An antibody Fv against an RNase A-like domain from Serratia

The starting design is an antibody Fv that sits against a helix and the neighboring strands of an RNase A-like domain-containing protein from Serratia. Its light chain (LC) supplies most of the contacts, and its heavy chain (HC) reaches the helix through CDR-H3. All structures and binding effects here come from prediction and scoring, not measurement.

Target sequence: MHGAKAKEELAARLKSTEHLVRKPNAVSSFSNINLAEASISNALKVNKEWIKLWAAGQPRHNLVIAYDTGKVIGYTLFRGSDKLVNATKVKVVLKYETYNGKSYYILTAFPEV

Starting design: VH: QVQLVQSGGGVVQPGRSLKLSCLASGYTFTKHKMNWVKQRPGRGLEWIGRIDPKDGETHYNQDFKDRFTISRDKSKNTLYLQMNSLRPEDTAVYYCARLRGAALSDWGQGTLVTVSS VL: DIQMTQSPSTLSASVGDRVTITCKASENIYDYLSWYQQKPGKAPKLLIYGVYYLYTGVPSRFSGSGSGTDFTLTISSLQPDDFATYYCGQGKSTPYTFGQGTKVEVK

Modelled complex:
């Protein structure tokens, strides 16, 4: 599922935010759940030392990490554009707090150009 | 108590070569990527490149790739910078530094290289 | 390559002053931003990693803020030990790059 249908869904998401004071300039979606899971897992692996250093300080801010997979994992639609832009990067936001014996968890993740 | 102890600097003529050393201690040498950084007198910091001590894989700043080579000896916990075809603009202090995630967490004391006719 | 631009280049301050140094990246570097302190004749030393986090042994008067492309180092009450040159550096992608530096000197 991609192309015209994905563009319509992303355009609807952009339109739904049109009246917000701090409206987003872009929206994005992973191509499928397997690519989302694989890209997020790889982002965690390559940033393992960074995450360890961050978590050791009991941080009061989220950690934003990224990984360029080198392949298309999703699509971005920019406000004012009618073309999907291929996304090869995954952005992952980690939140620090104790949760079922863990010191952090994934707050959100999405593809980026 | 991570320590990076540098050696191998000096005064050389243009066109000559020089090999710098950085002896690491206080951590497992093969678990952290290592970097070289250049600082010209009174100037800022310029990254030269890094090496993964485990397998020897390197990445370079394009400005240095053709003349500078980073290597290591795992049995000696030592990082090297081979500098060839030296020019007057290579006159600088050279630092080795340990990478932790995305930060250069530990630095050697620096080695002065002077390239002068 | 990601350019890192600091301002100001030089800053005169007195003990007790609040000091603010800014750093701008030419593209989004997420949280891969660190701050370094360097005194004359010495190696740089890591102050702050991940935009916000004090490295071991760094006094709490140092703090970092920002996101994406715009970052700030703040010294809440300048001490004699804080007269030095400060650099921001990005570790998002190679080549790793640094700001030009900000020299904090006695007023």
């Amino acid at each position: 599922m991609h192309g015209a249908k994905a563009k319509e869904e992303l355009a609807a998401r952009l339109k739904s935010t049109e009246h917000l004071v701090r409206k987003p300039n872009a929206v994005s979606s992973f191509s499928n759940i397997n690519l989302a899971e694989a890209s997020i897992s790889n982002a965690l692996k390559v940033n393992k030392e960074w995450i360890k250093l961050w978590a050791a300080g009991q941080p009061r801010h989220n950690l934003v990490i990224a990984y360029d997979t080198g392949k298309v994992i999703g699509y971005t639609l920019f406000r004012g554009s009618d073309k999907l832009v291929n996304a090869t990067k995954v952005k992952v936001v980690l939140k620090y707090e104790t949760y079922n014996g863990k010191s952090y968890y994934i707050l959100t993740a999405f593809p980026e150009v | 108590q991570v320590q990076l102890v540098q050696s191998g600097g000096g005064v050389v003529q243009p066109g000559r070569s020089l090999k710098l050393s950085c002896l690491a201690s206080g951590y497992t040498f093969t678990k952290h990527k290592m970097n070289w950084v250049k600082q010209r007198p009174g100037r800022g910091l310029e990254w030269i490149g890094r090496i993964d001590p485990k397998d020897g894989e390197t990445h370079y700043n394009q400005d240095f790739k053709d003349r500078f080579t980073i290597s290591r000896d795992k049995s000696k916990n030592t990082l090297y910078l081979q500098m060839n075809s030296l020019r007057p603009e290579d006159t600088a202090v050279y630092y080795c530094a340990r990478l932790r995630g995305a930060a250069l967490s530990d630095w050697g004391q620096g080695t002065l290289v002077t390239v002068s006719s | 390559d990601i350019q890192m631009t600091q301002s100001p280049s030089t800053l005169s301050a007195s003990v007790g002053d609040r000091v603010t140094i800014t750093c701008k990246a030419s593209e989004n570097i997420y949280d891969y931003l660190s701050w370094y302190q360097q005194k004359p004749g010495k190696a740089p030393k890591l102050l702050i990693y991940g935009v916000y986090y004090l490295y071991t042994g760094v006094p709490s008067r140092f703090s970092g803020s920002g996101s994406g492309t715009d970052f700030t180092l703040t010294i809440s009450s300048l001490q004699p030990d804080d007269f030095a040159t400060y650099y921001c550096g990005q570790g998002k992608s190679t080549p790793y790059t640094f700001g030009q530096g900000t020299k904090v000197e006695v007023k």

Numbering is sequential along each chain, and residues marked HC or LC are the antibody's. The target's helical surface includes N47, E49, W50, L53 and W54, a loop carries P59 and H61, and the strands present L63 to A66, K89, K91 and E112. Each mutant is made from the baseline, the best design so far, and compared with it.

The first mutant changes G to R at HC position 101, in CDR-H3, where the glycine only grazes target E49 and W50. It scores far below the baseline and yields no reliable pose. Although arginine could in principle pair with E49, the loop may need glycine's small size or backbone freedom.

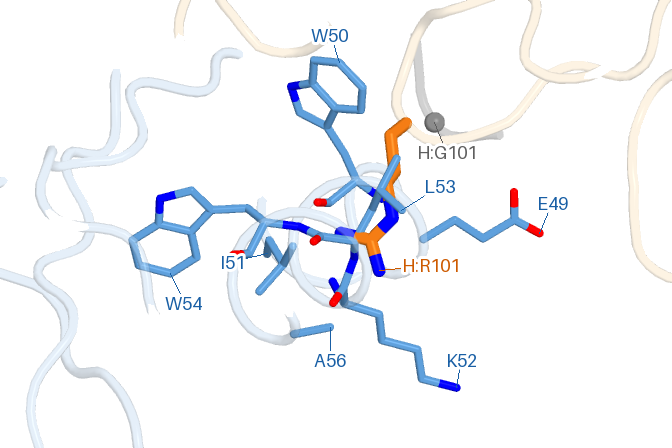
G to R at HC 101, overlaid on the earlier pose beside target E49 to W54 and A56, with the old side chain gray, the new one orange and target residues blue. These views use one predicted model apiece and draw its polar contacts as dashes; the text follows the consensus of the predictions, so the two can differ.

In CDR-L1, D to S at LC position 31 replaces an aspartate that rests on target V64 and hydrogen-bonds to its backbone. Predicted binding is much stronger, and this mutant becomes the baseline. Serine keeps those contacts and adds a backbone-to-backbone hydrogen bond with V64, while HC H32 gains a hydrogen bond to target E49. A small, neutral side chain probably lets the loop settle against the strand without the cost of burying a charge.

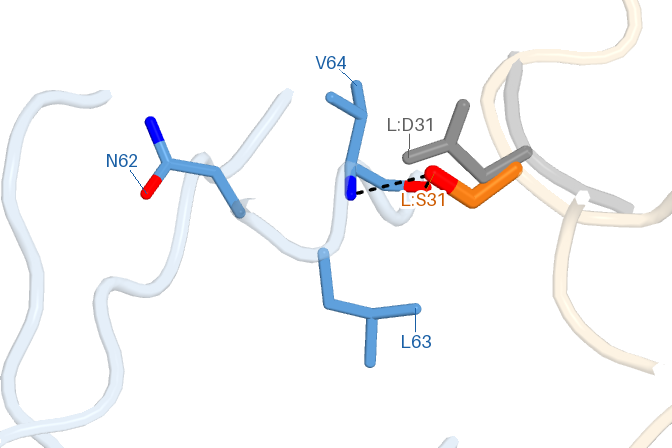
D to S at LC 31, with target N62, L63 and V64.

The CDR-L2 tyrosine at LC position 52 leans on target H61. Changing Y to F leaves the score essentially level, so tyrosine stays. Phenylalanine meets H61 too, suggesting that the hydroxyl contributes little.

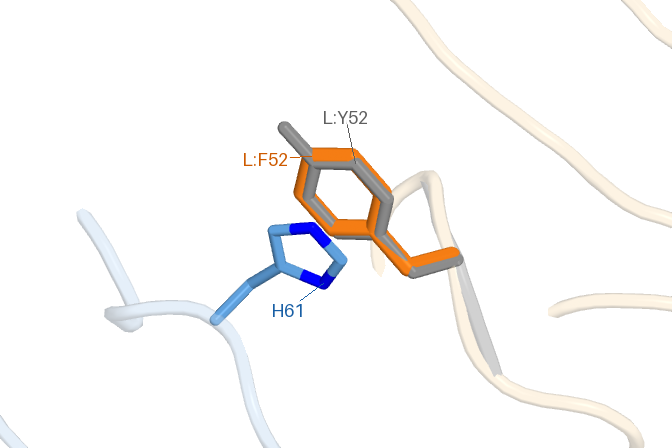
Y to F at LC 52, with target H61.

Y to G at LC position 30 removes a CDR-L1 side chain that lies across target V64, A66 and K91 and hydrogen-bonds to E112. The change is predicted to destabilize the complex greatly. No dependable pose emerges, plausibly because glycine leaves this strand surface uncovered and loosens the loop.

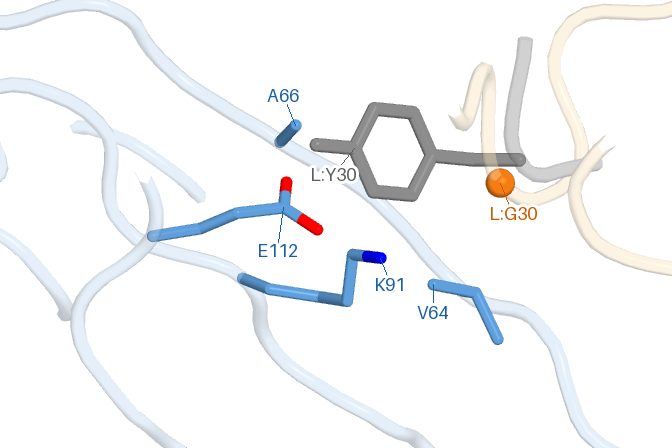
Y to G at LC 30, with target V64, A66, K91 and E112.

Back at LC position 52, Y to T puts a short, branched side chain in place of the ring against target H61. This mutant is inferior by the score. Threonine hardly reaches the histidine, so the ring's reach and flat face seem to matter.

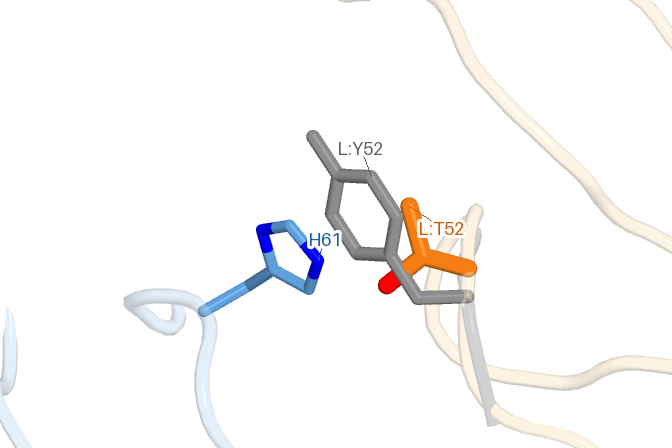
Y to T at LC 52, with target H61.

R to Q at HC position 100 alters a CDR-H3 residue that lies against target L53. Predicted binding is weaker. Glutamine only brushes target E49, W50 and L53. Arginine's longer chain probably covers the leucine better, and its charge may suit the nearby glutamate, although no salt bridge is seen.

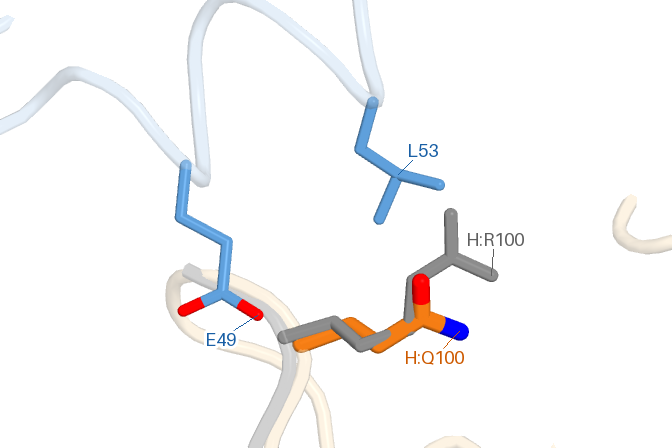
R to Q at HC 100, with target E49 and L53.

Next door, the leucine at HC position 99 has only a glancing contact with target E49. With L to R, the mutant scores far below the baseline. Arginine finds no stable partner on the target. LC S31 gains contact with target W50, but HC R100 leaves L53, HC A103 leaves W50, and LC Y32 stops packing against N47. These losses suggest that the leucine helps hold CDR-H3 in shape.

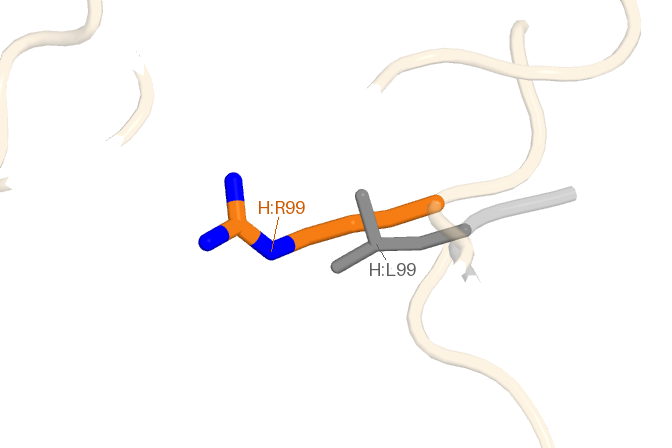
L to R at HC 99, with no target residue near enough to draw.

Y to Q at LC position 32 replaces a CDR-L1 tyrosine that nestles against target N47, W50 and I65 and hydrogen-bonds to N47 and the A66 backbone. Predicted binding is much weaker, and the pose becomes uncertain. Glutamine can form hydrogen bonds, but it probably cannot fill the space between helix and strand as the ring does.

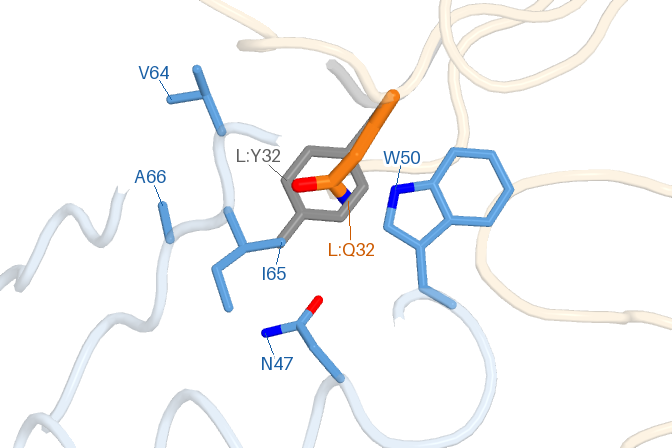
Y to Q at LC 32, overlaid on the earlier pose with target N47, W50, V64, I65 and A66.

At LC position 30, Y to H substitutes a smaller, polar ring for the tyrosine that spans target V64, A66 and K91 and bonds to E112. The mutant scores below the baseline. Histidine retains V64, K91 and the E112 hydrogen bond but loses A66, and LC S31 loses its packing and backbone-to-backbone bond with V64. The hydrogen bond to E112 is apparently not enough without tyrosine's fit.

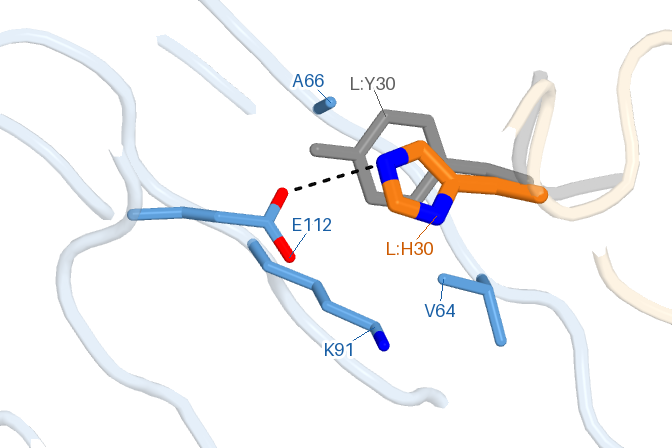
Y to H at LC 30, with target V64, A66, K91 and E112.

The CDR-H3 alanine at HC position 102 sits on target W50. Changing A to P is predicted to destabilize the complex. Proline still meets W50, but HC A103 no longer does. LC Y32 also loses its packing against target N47, and LC Y49 its hydrogen bond to the L53 backbone. Proline's constrained backbone may shift the loop and its neighbors.

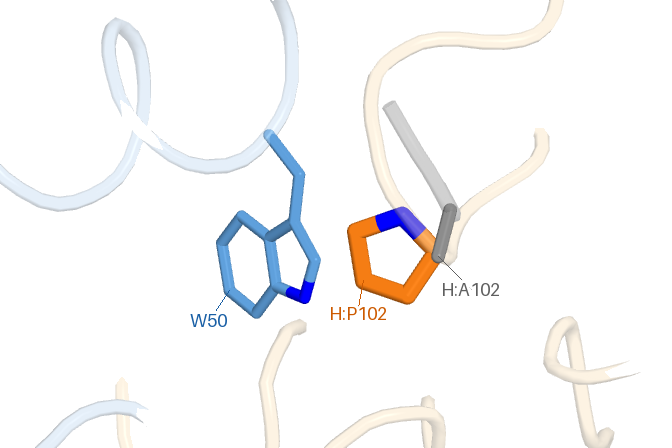
A to P at HC 102, with target W50.

Y to L at LC position 32 places a purely hydrophobic side chain where tyrosine contacts target N47, W50, I65 and the A66 backbone. The mutant is far inferior by the score, with no trustworthy pose. Taken with glutamine, this suggests that the site needs aromatic bulk and hydrogen bonding together.

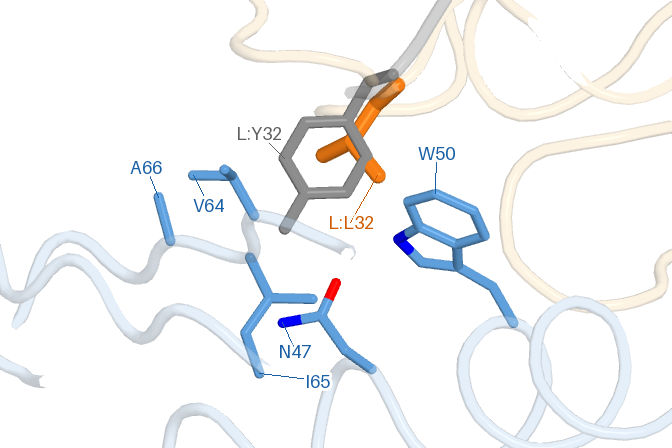
Y to L at LC 32, with target N47, W50, V64, I65 and A66.

With Y to H at LC position 52, a different ring replaces the one facing target H61. Predicted binding is about unchanged, and the baseline stands. Histidine preserves the contact, as phenylalanine does and threonine barely can, so a flat ring appears to be what counts.

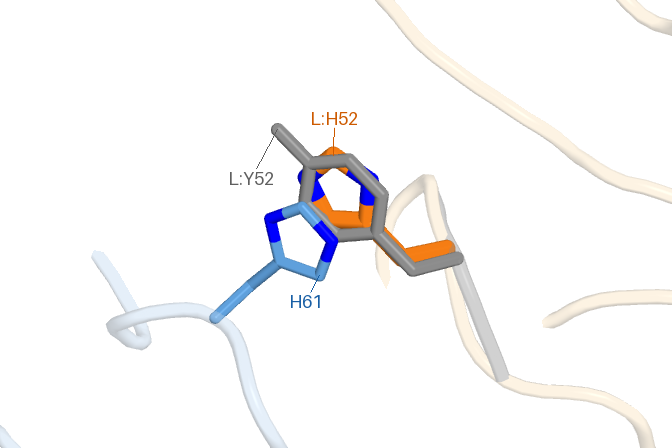
Y to H at LC 52, with target H61.

Y to F at LC position 30 removes just the hydroxyl from the tyrosine that covers target V64, A66 and K91 and bonds to E112. This mutant scores far below the baseline. The ring keeps its neighbors but now presses on E112 without a hydrogen bond, and LC S31 loses its packing against V64. Shielding a carboxylate while offering it no partner may be costly.

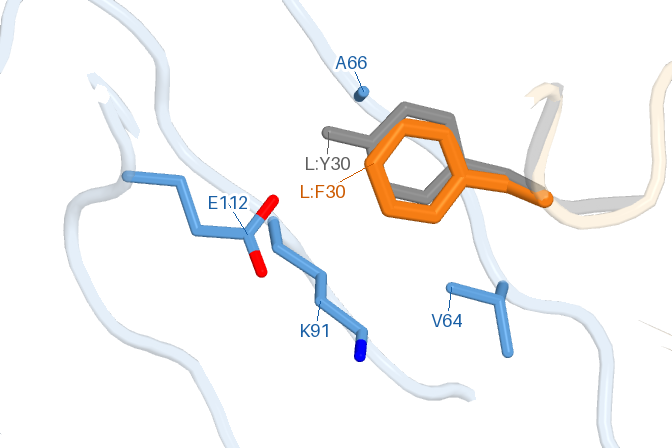
Y to F at LC 30, with target V64, A66, K91 and E112.

The CDR-L2 tyrosine at LC position 53 rests against target W54 and P59 and hydrogen-bonds to W54 and the H61 backbone. Y to S is superior by the score and is carried into the baseline. Serine scarcely touches W54 and P59, while LC S31 gains contact with target L63. Removing bulk may let CDR-L1 seat more closely, but the contacts alone do not explain why this outweighs the lost bonds.

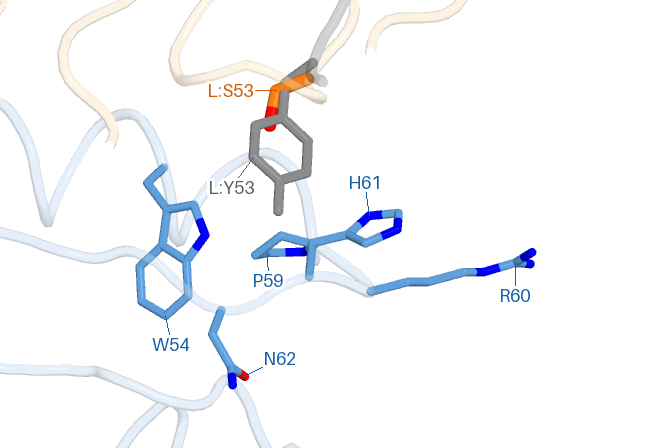
Y to S at LC 53, with target W54, P59, R60, H61 and N62.

In CDR-H1, H to L at HC position 32 replaces the histidine that hydrogen-bonds to target E49. Predicted binding is much weaker, and no convincing pose is found. Leucine cannot donate that bond and is probably a poor neighbor for the charged glutamate.

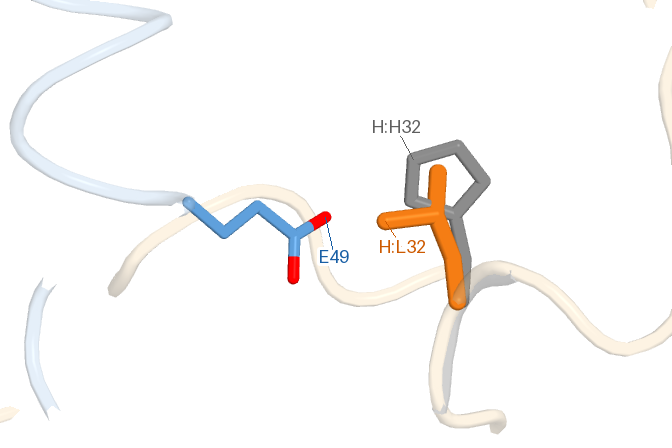
H to L at HC 32, overlaid on the earlier pose with target E49.

Y to L at LC position 30 exchanges the ring touching target V64, A66, K91 and E112 for an aliphatic side chain. The mutant scores below the baseline. Leucine contacts V64, I65, A66 and K91 but not E112. LC Y32 loses its packing against target N47, and LC K92 is no longer near the like charge of target K89. Leucine may cost less than phenylalanine because it eases that repulsion and avoids crowding E112.

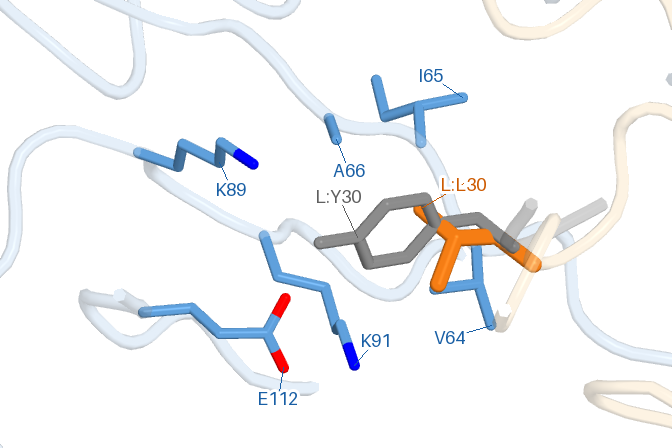
Y to L at LC 30, with target V64, I65, A66, K89, K91 and E112.

The best design overall combines D to S at LC position 31 with Y to S at LC position 53. It scores far above the start, and its interface is predicted with confidence.

Final design: VH: QVQLVQSGGGVVQPGRSLKLSCLASGYTFTKHKMNWVKQRPGRGLEWIGRIDPKDGETHYNQDFKDRFTISRDKSKNTLYLQMNSLRPEDTAVYYCARLRGAALSDWGQGTLVTVSS VL: DIQMTQSPSTLSASVGDRVTITCKASENIYSYLSWYQQKPGKAPKLLIYGVYSLYTGVPSRFSGSGSGTDFTLTISSLQPDDFATYYCGQGKSTPYTFGQGTKVEVK

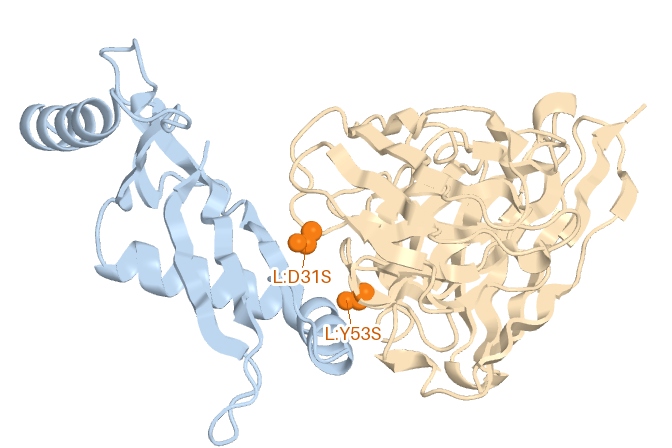
The final complex, with the target pale blue, the antibody pale orange and the changed side chains as orange spheres.

Against this target, the predictions favor tyrosines at LC 30 and LC 32, which combine broad packing with hydrogen bonds to target E112, N47 and the A66 backbone. Between them, LC 31 does better with a small, neutral serine against the target strand than with aspartate. LC 52 needs a ring for target H61, whereas LC 53 prefers serine to tyrosine. LC Y49, never varied, also lies on target W50 and L53.

On the heavy chain, the predictions favor histidine at HC 32 as a donor to target E49, arginine at HC 100 over L53, and the alanines at HC 102 and 103 against W50. They disfavor arginine at HC 99 or 101, proline at HC 102, and swapping the hydrogen-bond donors that face target E49 and E112 for nonpolar groups.